Variants of a 92-residue minibinder against a cytochrome c domain-containing protein

The target is a cytochrome c domain-containing protein from a Nitrospirota bacterium.

Target sequence: MKKLMFGLVLMLCFSFTASADDVKNGEAIFHKKCKACHRLTDGTKVGPGLLGVTKRRSMEWLHRWLQNPKGMIKSGDPIAVALKKKYKKTMRKLKEMQTEQNRKDIIAFLKQNDSAL

Starting design, the first working design: SLSEEEREELLREAARDFSRYLRRAMRRPGVSPERRRVMREARRFPRRIRRHPDRASARRSISRIMDAFDRLDEPDDEEATDHEFRILLLLN

Structure prediction before any mutation:
Amino acid sequence: MKKLMFGLVLMLCFSFTASADDVKNGEAIFHKKCKACHRLTDGTKVGPGLLGVTKRRSMEWLHRWLQNPKGMIKSGDPIAVALKKKYKKTMRKLKEMQTEQNRKDIIAFLKQNDSAL
Amino acid sequence: SLSEEEREELLREAARDFSRYLRRAMRRPGVSPERRRVMREARRFPRRIRRHPDRASARRSISRIMDAFDRLDEPDDEEATDHEFRILLLLN
Repeated sequence: MKKLMFGLVLMLCFSFTASADDVKNGEAIFHKKCKACHRLTDGTKVGPGLLGVTKRRSMEWLHRWLQNPKGMIKSGDPIAVALKKKYKKTMRKLKEMQTEQNRKDIIAFLKQNDSAL
Repeated sequence: SLSEEEREELLREAARDFSRYLRRAMRRPGVSPERRRVMREARRFPRRIRRHPDRASARRSISRIMDAFDRLDEPDDEEATDHEFRILLLLN
């Protein structure tokens, strides 16, 4: 019984410390700040369609790109440079994307969009 | 769903709001002469959509404005970006 109680407490502590990514917040940011330029399908709008983006790009790359697109282009990142060349416009740097949790939330939303692939 | 008439009214409102923002923004300290020039030209957007109200002409006009800001190679203006996105959503 004492060992079972310790296991239960650890499970509850894990549950309370789990900072789950908030797909609803990610969706809200997408509709407010991303939808103007991006479809959730593979279809181009102002920028590329985002279907499959979480399969094509590493999480590290997505975090960097969302945080400072112009900086990645200027640094010569090959994917960022190719995106600028293809779509002609530079993706905007958004204040919402300067918060790590907001980046995690938008990525979680995009992963949900990709889950049927 | 929006009728085309409702969309056009919202577009005219969004265009006037953008122009009014740009008027205020041009006077802020630290605005480069180059950015001020782009802002001044972008303030013509409401007149352009009145003269050429079709969606294709309006899309070209907002796209040219966005490209002009992009060429400045300066930090993005969040409030200007919000106005541009509002306009794009009404045109796409």

Every structure and every binding effect described here is computed from predicted models; none has been measured in an experiment.

1. The first variant is L89Y. L89 sits on the binder's helix 4, where its greasy side chain rests against K35 and A36 of the target. Predicted affinity decreases sharply, and the working design stays as it is. Y89 still lies against the target's K35 but loses A36. Nearby, the binder's T81 gives up its hydrogen bond to R92, while N92 gains one to the backbone of A36. A likely reason is that tyrosine brings a polar hydroxyl to a spot that leucine fills with hydrophobic surface alone.

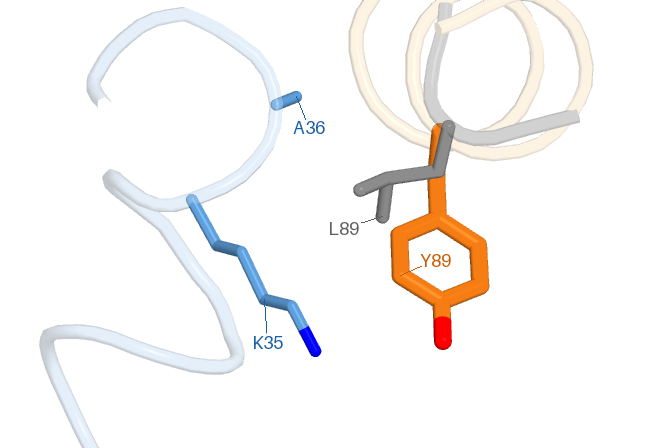
L89Y in close-up, with the old side chain in gray, the new one in orange and the target's K35 and A36 in blue. Each close-up shows one of several predicted models, with close polar atoms joined by dashes; the text follows the consensus of the predictions, so the two can differ.

2. The next variant, S63T, changes a helix 3 residue of the binder. S63 is small and hydrogen-bonds to the target's K89. The variant is far inferior by the score and is not carried forward. T63 has almost no contact left with K89, and the binder's M66 also loses its packing on that lysine. Threonine keeps a hydroxyl, so the loss is not one of polarity; the extra bulk probably matters more.

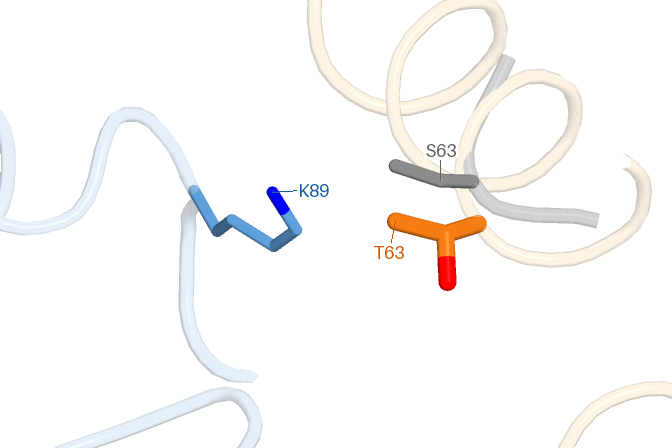
S63T beside K89 of the target.

3. D70Y replaces an acidic residue on helix 3. In the working design, D70 forms a salt bridge with the target's K84, hydrogen-bonds to both the side chain and the backbone of T90, and packs against T90. With tyrosine there, predicted affinity falls steeply, and D70 is kept. The model gives no reliable placement for the variant, so its contacts cannot be read. The loss of a negative charge facing a lysine is a plausible cause.

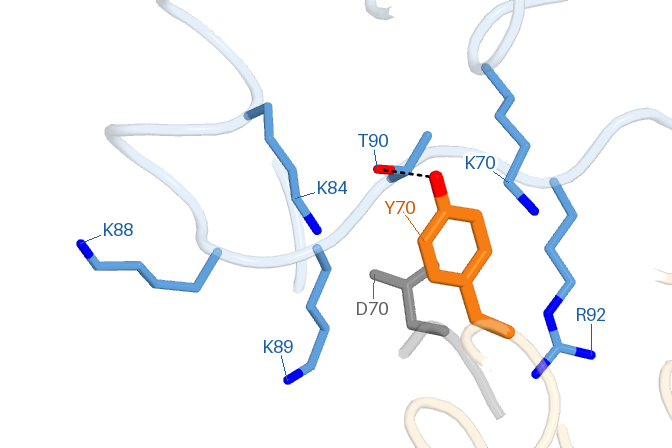
D70Y with the target's K70, K84, K88, K89, T90 and R92.

4. R16Q lies on helix 1, away from the interface: R16 has no lasting contact with the target. Predicted affinity is essentially unchanged, and the working design keeps its arginine. Q16 does not reach the target either, which fits the flat result. The change removes a positive charge, but at this position that appears to matter little.

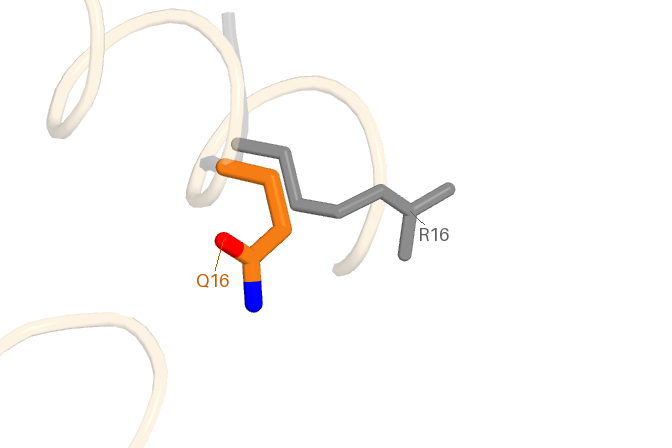
R16Q on helix 1, with no target residue close enough to be drawn.

5. T81F turns to helix 4, where T81 hydrogen-bonds to the target's R92 and packs against it. By the score this variant is far inferior, so T81 remains. No trustworthy bound arrangement emerges for F81, and its contacts stay unknown. Phenylalanine is larger than threonine and cannot hydrogen-bond through its side chain, and either difference could count against it beside a charged arginine.

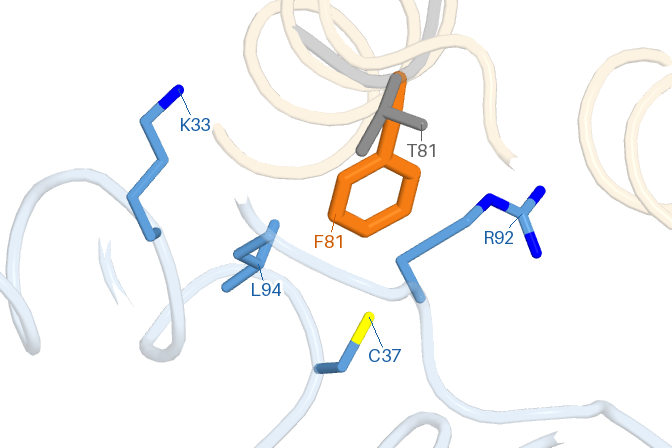
T81F laid onto the earlier design's pose, with the target's K33, C37, R92 and L94.

6. E78R reverses a charge on helix 4. E78 packs against the target's K95 but also sits near E96, a residue of its own charge. The change could therefore ease one neighbor while troubling the other. Predicted affinity decreases greatly, and E78 stays. The model is unsure how this variant docks, so no new contacts can be described. Repulsion between arginine and K95 may outweigh any relief at E96.

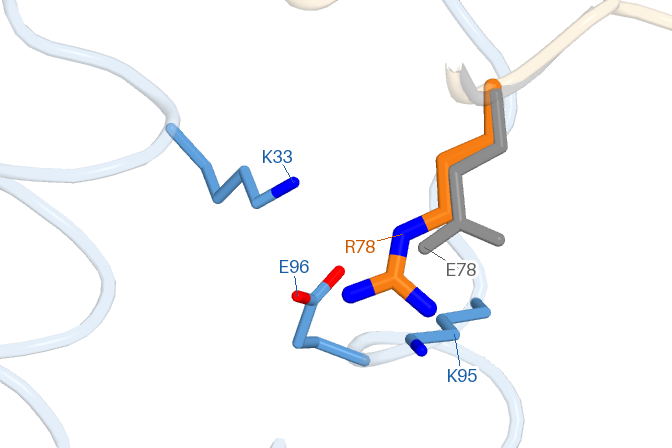
E78R laid onto the earlier design's pose, with the target's K33, K95 and E96.

7. F85V trims a large aromatic side chain on helix 4. F85 packs against four target residues: K33, A36, C37 and R92. The smaller valine makes the variant far inferior by the score, and the working design does not change. The pose is too uncertain to show what V85 touches. Valine is still hydrophobic, so the likelier problem is its short reach, which leaves less surface to cover this patch.

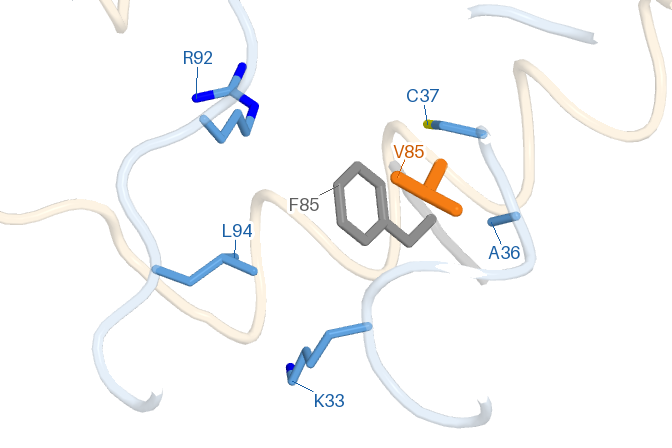
F85V with the target's K33, A36, C37, R92 and L94.

8. T81M returns to the threonine that hydrogen-bonds to and packs on the target's R92, this time with a flexible, unbranched side chain. A large drop in predicted affinity follows, and T81 is retained. Again the computed placement is not dependable. Methionine and phenylalanine differ in shape, but both are bulkier and less polar than threonine, which suggests that a small, polar residue suits this position.

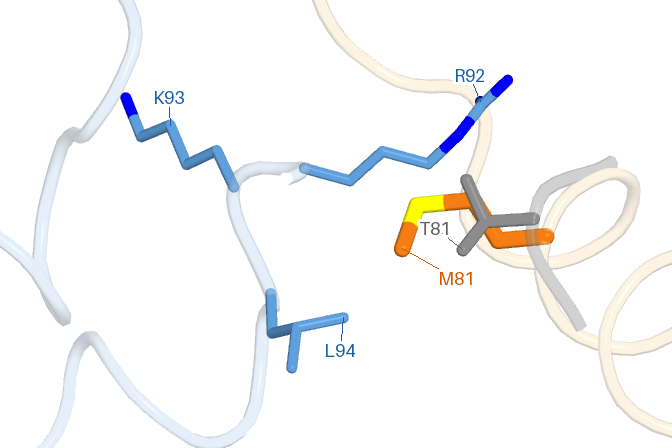
T81M with R92, K93 and L94 of the target.

9. S63Q places a longer polar side chain where S63 hydrogen-bonds to the target's K89. Glutamine can still hydrogen-bond, so the change mainly tests size. The variant is much inferior by the score, leaving S63 in place. Its docking is not predicted with confidence. Like threonine, glutamine is larger than serine, and the two results together point to limited room here.

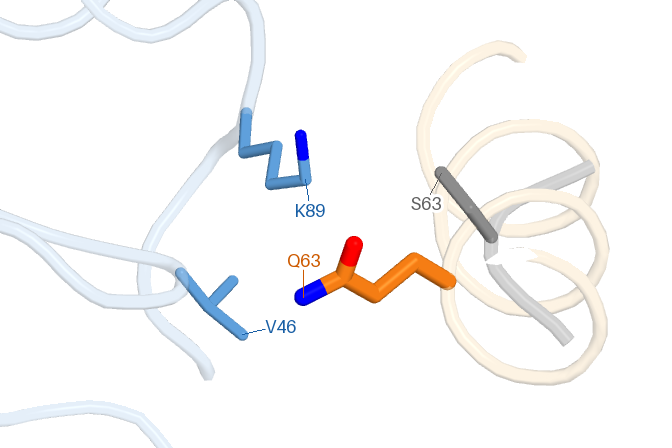
S63Q with the target's V46 and K89.

10. L89I is a subtle change on helix 4: isoleucine has the same size and greasiness as leucine but branches closer to the backbone. L89 packs against the target's K35 and A36. Predicted affinity decreases, though less severely than with tyrosine, and leucine is kept. I89 touches the same two residues, so the contacts do not explain the loss. The different side-chain shape is a possible cause.

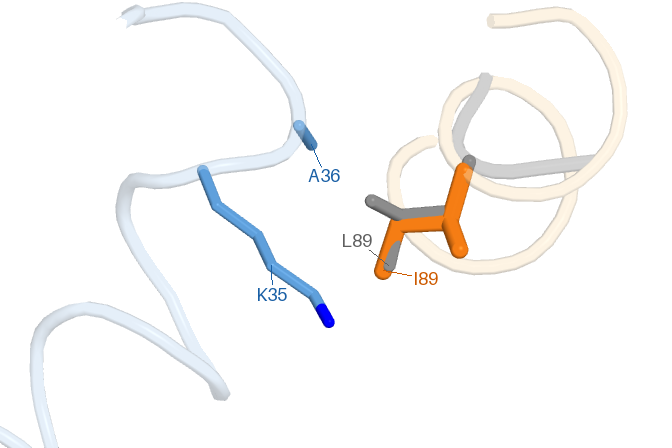
L89I against the target's K35 and A36.

11. A42S adds a hydroxyl on helix 2, at a residue with no steady contact with the target. Predicted affinity increases, and A42S joins the working design. S42 does not touch the target either. Elsewhere, the backbones of the binder's M66 and L72 gain hydrogen bonds to R92 and K70, and F85 exchanges C37 for L94. In return, the E74 backbone loses its bond to K70 and T81 loses its bond to R92. Any benefit must be indirect, and the contacts do not show how it arises.

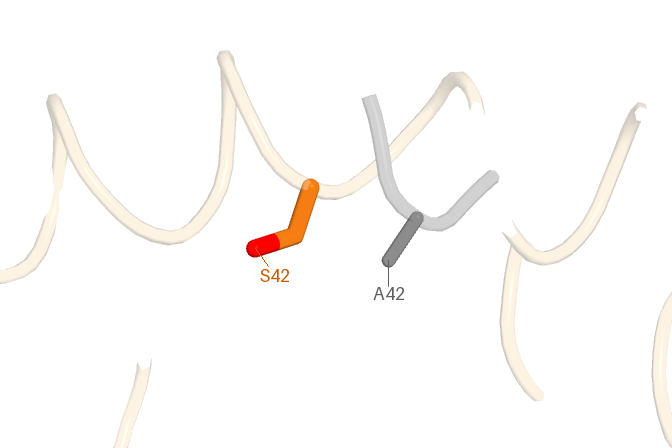
A42S on helix 2, with no target residue close enough to be drawn.

12. L88F enlarges a hydrophobic residue on helix 4 of the working design, which now carries A42S. L88 packs against the target's A36. The variant proves far inferior by the score, and L88 stays. The model finds no dependable pose, so the fate of the A36 contact is unknown. Since both side chains are hydrophobic, the ring's extra bulk is the likelier difficulty.

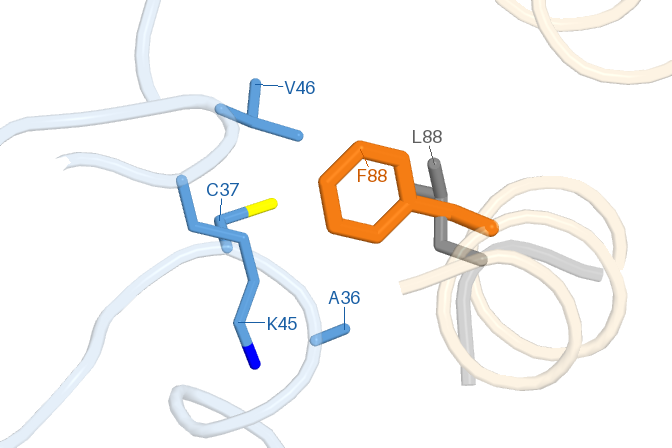
L88F laid onto the earlier design's pose, with the target's A36, C37, K45 and V46.

13. L89F puts an aromatic ring where L89 packs against K35 and A36 of the target. It resembles the earlier tyrosine change without the hydroxyl. Here predicted affinity barely moves, and the working design keeps leucine. F89 spreads over K32, K33, K35 and A36, but F85 loses A36 and N92 loses its hydrogen bond to K45. The gains and losses may offset each other. Because phenylalanine is tolerated, tyrosine's trouble seems to lie in its polarity rather than its ring.

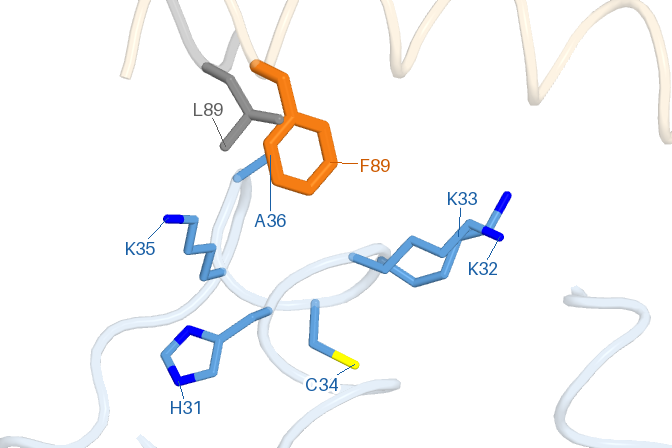
L89F with the target's H31, K32, K33, C34, K35 and A36.

14. F85Y adds a hydroxyl to the helix 4 ring that now packs against the target's K33, A36, R92 and L94. The result is a decrease in predicted affinity, and F85 remains. Y85 holds on to K33 and A36 but loses R92 and L94. One reading is that the added polar group fits poorly in a contact made by hydrophobic surface.

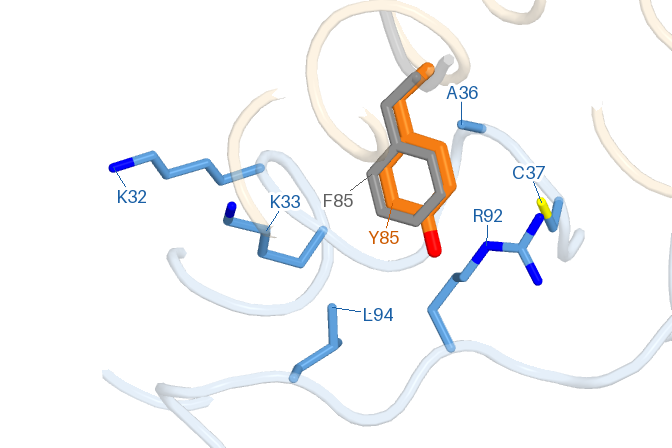
F85Y with the target's K32, K33, A36, C37, R92 and L94.

15. D70E keeps the negative charge on helix 3 but lengthens the side chain. In the working design, D70 forms salt bridges with the target's K84 and R92, hydrogen-bonds to the backbone of T90 and packs on T90, while its own backbone bonds to the target's K70. The variant is inferior by the score, though not as badly as tyrosine here. E70 keeps K84 but loses R92, and the backbone bonds from M66 and L72 disappear, although D73 gains a salt bridge with K70. Charge alone seems insufficient; aspartate's shorter length appears to fit better.

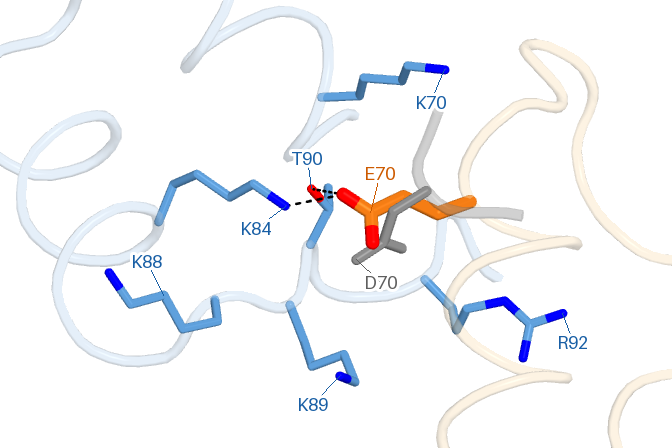
D70E with the target's K70, K84, K88, K89, T90 and R92.

16. E84M replaces a helix 4 glutamate that forms a salt bridge with R92 of the target. Methionine is of similar length but uncharged. Predicted affinity drops heavily, so E84 is retained. No confident placement is available for M84. Losing the negative charge opposite an arginine is the simplest explanation.

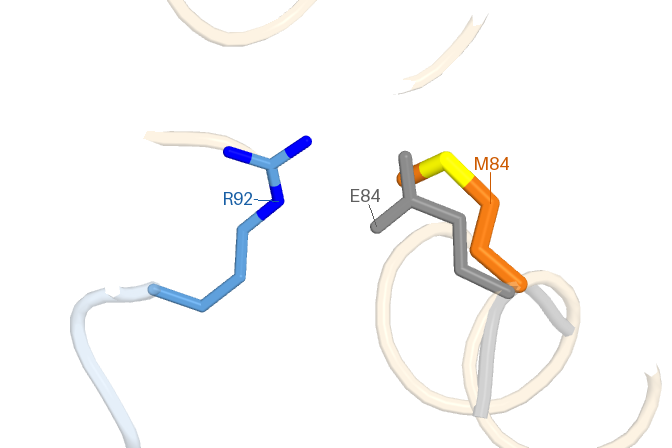
E84M laid onto the earlier design's pose, with the target's R92.

17. S63Q appears again, now alongside A42S, with S63 still hydrogen-bonded to the target's K89. The outcome matches the earlier one: the variant is far inferior by the score, and S63 stays. This time the pose can be read. Q63 hardly meets K89, and a new hydrogen bond from D70 to T90 does not make up for it. The larger side chain again seems a poor fit.

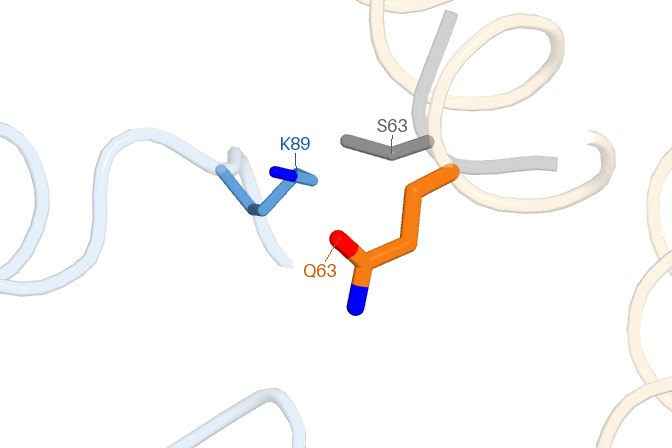
S63Q beside the target's K89, in the design carrying A42S.

18. F85L swaps the helix 4 ring for a smaller, flexible hydrophobic side chain. F85 packs against the target's K33, A36, R92 and L94. Predicted affinity increases, and F85L is carried forward. L85 itself keeps only K33, while the E74 backbone regains its bond to K70 and N92 hydrogen-bonds to the backbone of K35. Fewer direct contacts cannot explain a gain. Leucine may combine enough length, which valine lacks, with the absence of tyrosine's polar group.

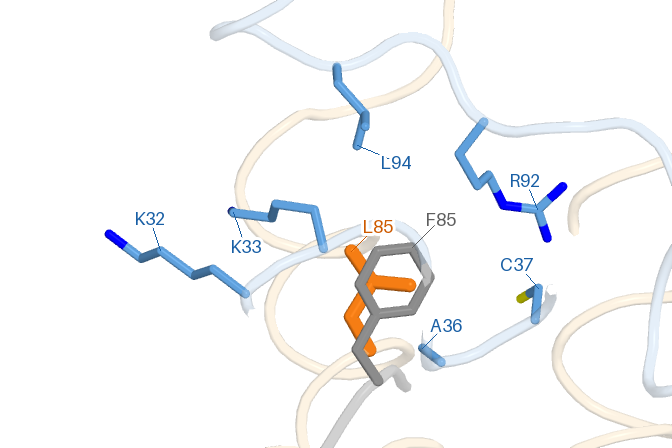
F85L with the target's K32, K33, A36, C37, R92 and L94.

The best design overall carries A42S + F85L, and its predicted affinity is far higher than that of the starting design.

Final design: SLSEEEREELLREAARDFSRYLRRAMRRPGVSPERRRVMRESRRFPRRIRRHPDRASARRSISRIMDAFDRLDEPDDEEATDHELRILLLLN

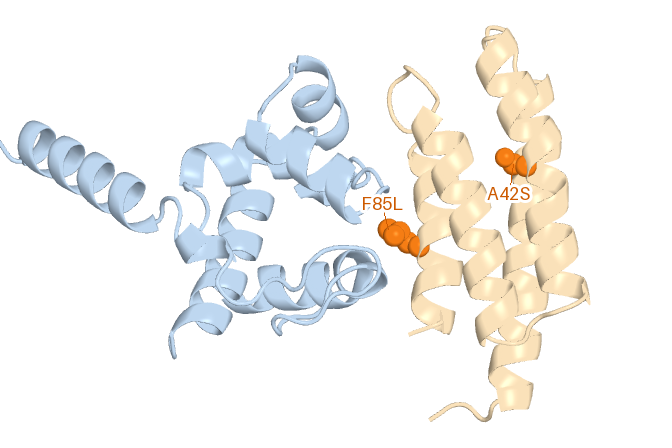
The whole final complex, with the target in pale blue, the binder in pale orange and the side chains that differ from the start as orange spheres.

What this target wants from a binder

The target presents many lysines and arginines, and the predictions favor answering them with acidic side chains. E84 opposite R92 should keep its charge, and E78 beside K95 should not become positive. At D70, near K84, R92 and T90, a short acid is favored over a longer one. D67, D73, D76 and D82 also pair with lysines, but they are untested.

S63, at K89, favors a small side chain: both larger polar replacements do badly. T81, at R92, favors threonine over bulky hydrophobic residues, although its hydrogen bond is absent from the final model, so that bond may not be the reason.

Around K33, K35 and A36, helix 4 needs hydrophobic side chains of the right size. Position 85 favors leucine, with valine, tyrosine and phenylalanine all behind it. Position 88 favors leucine over phenylalanine. Position 89 accepts leucine or phenylalanine, but not tyrosine or isoleucine.

Residues away from the interface can matter too, as A42S suggests, though the contacts do not reveal why. The main things to avoid are lost or reversed negative charge, extra bulk at 63 and 81, and a tyrosine hydroxyl in the hydrophobic patch.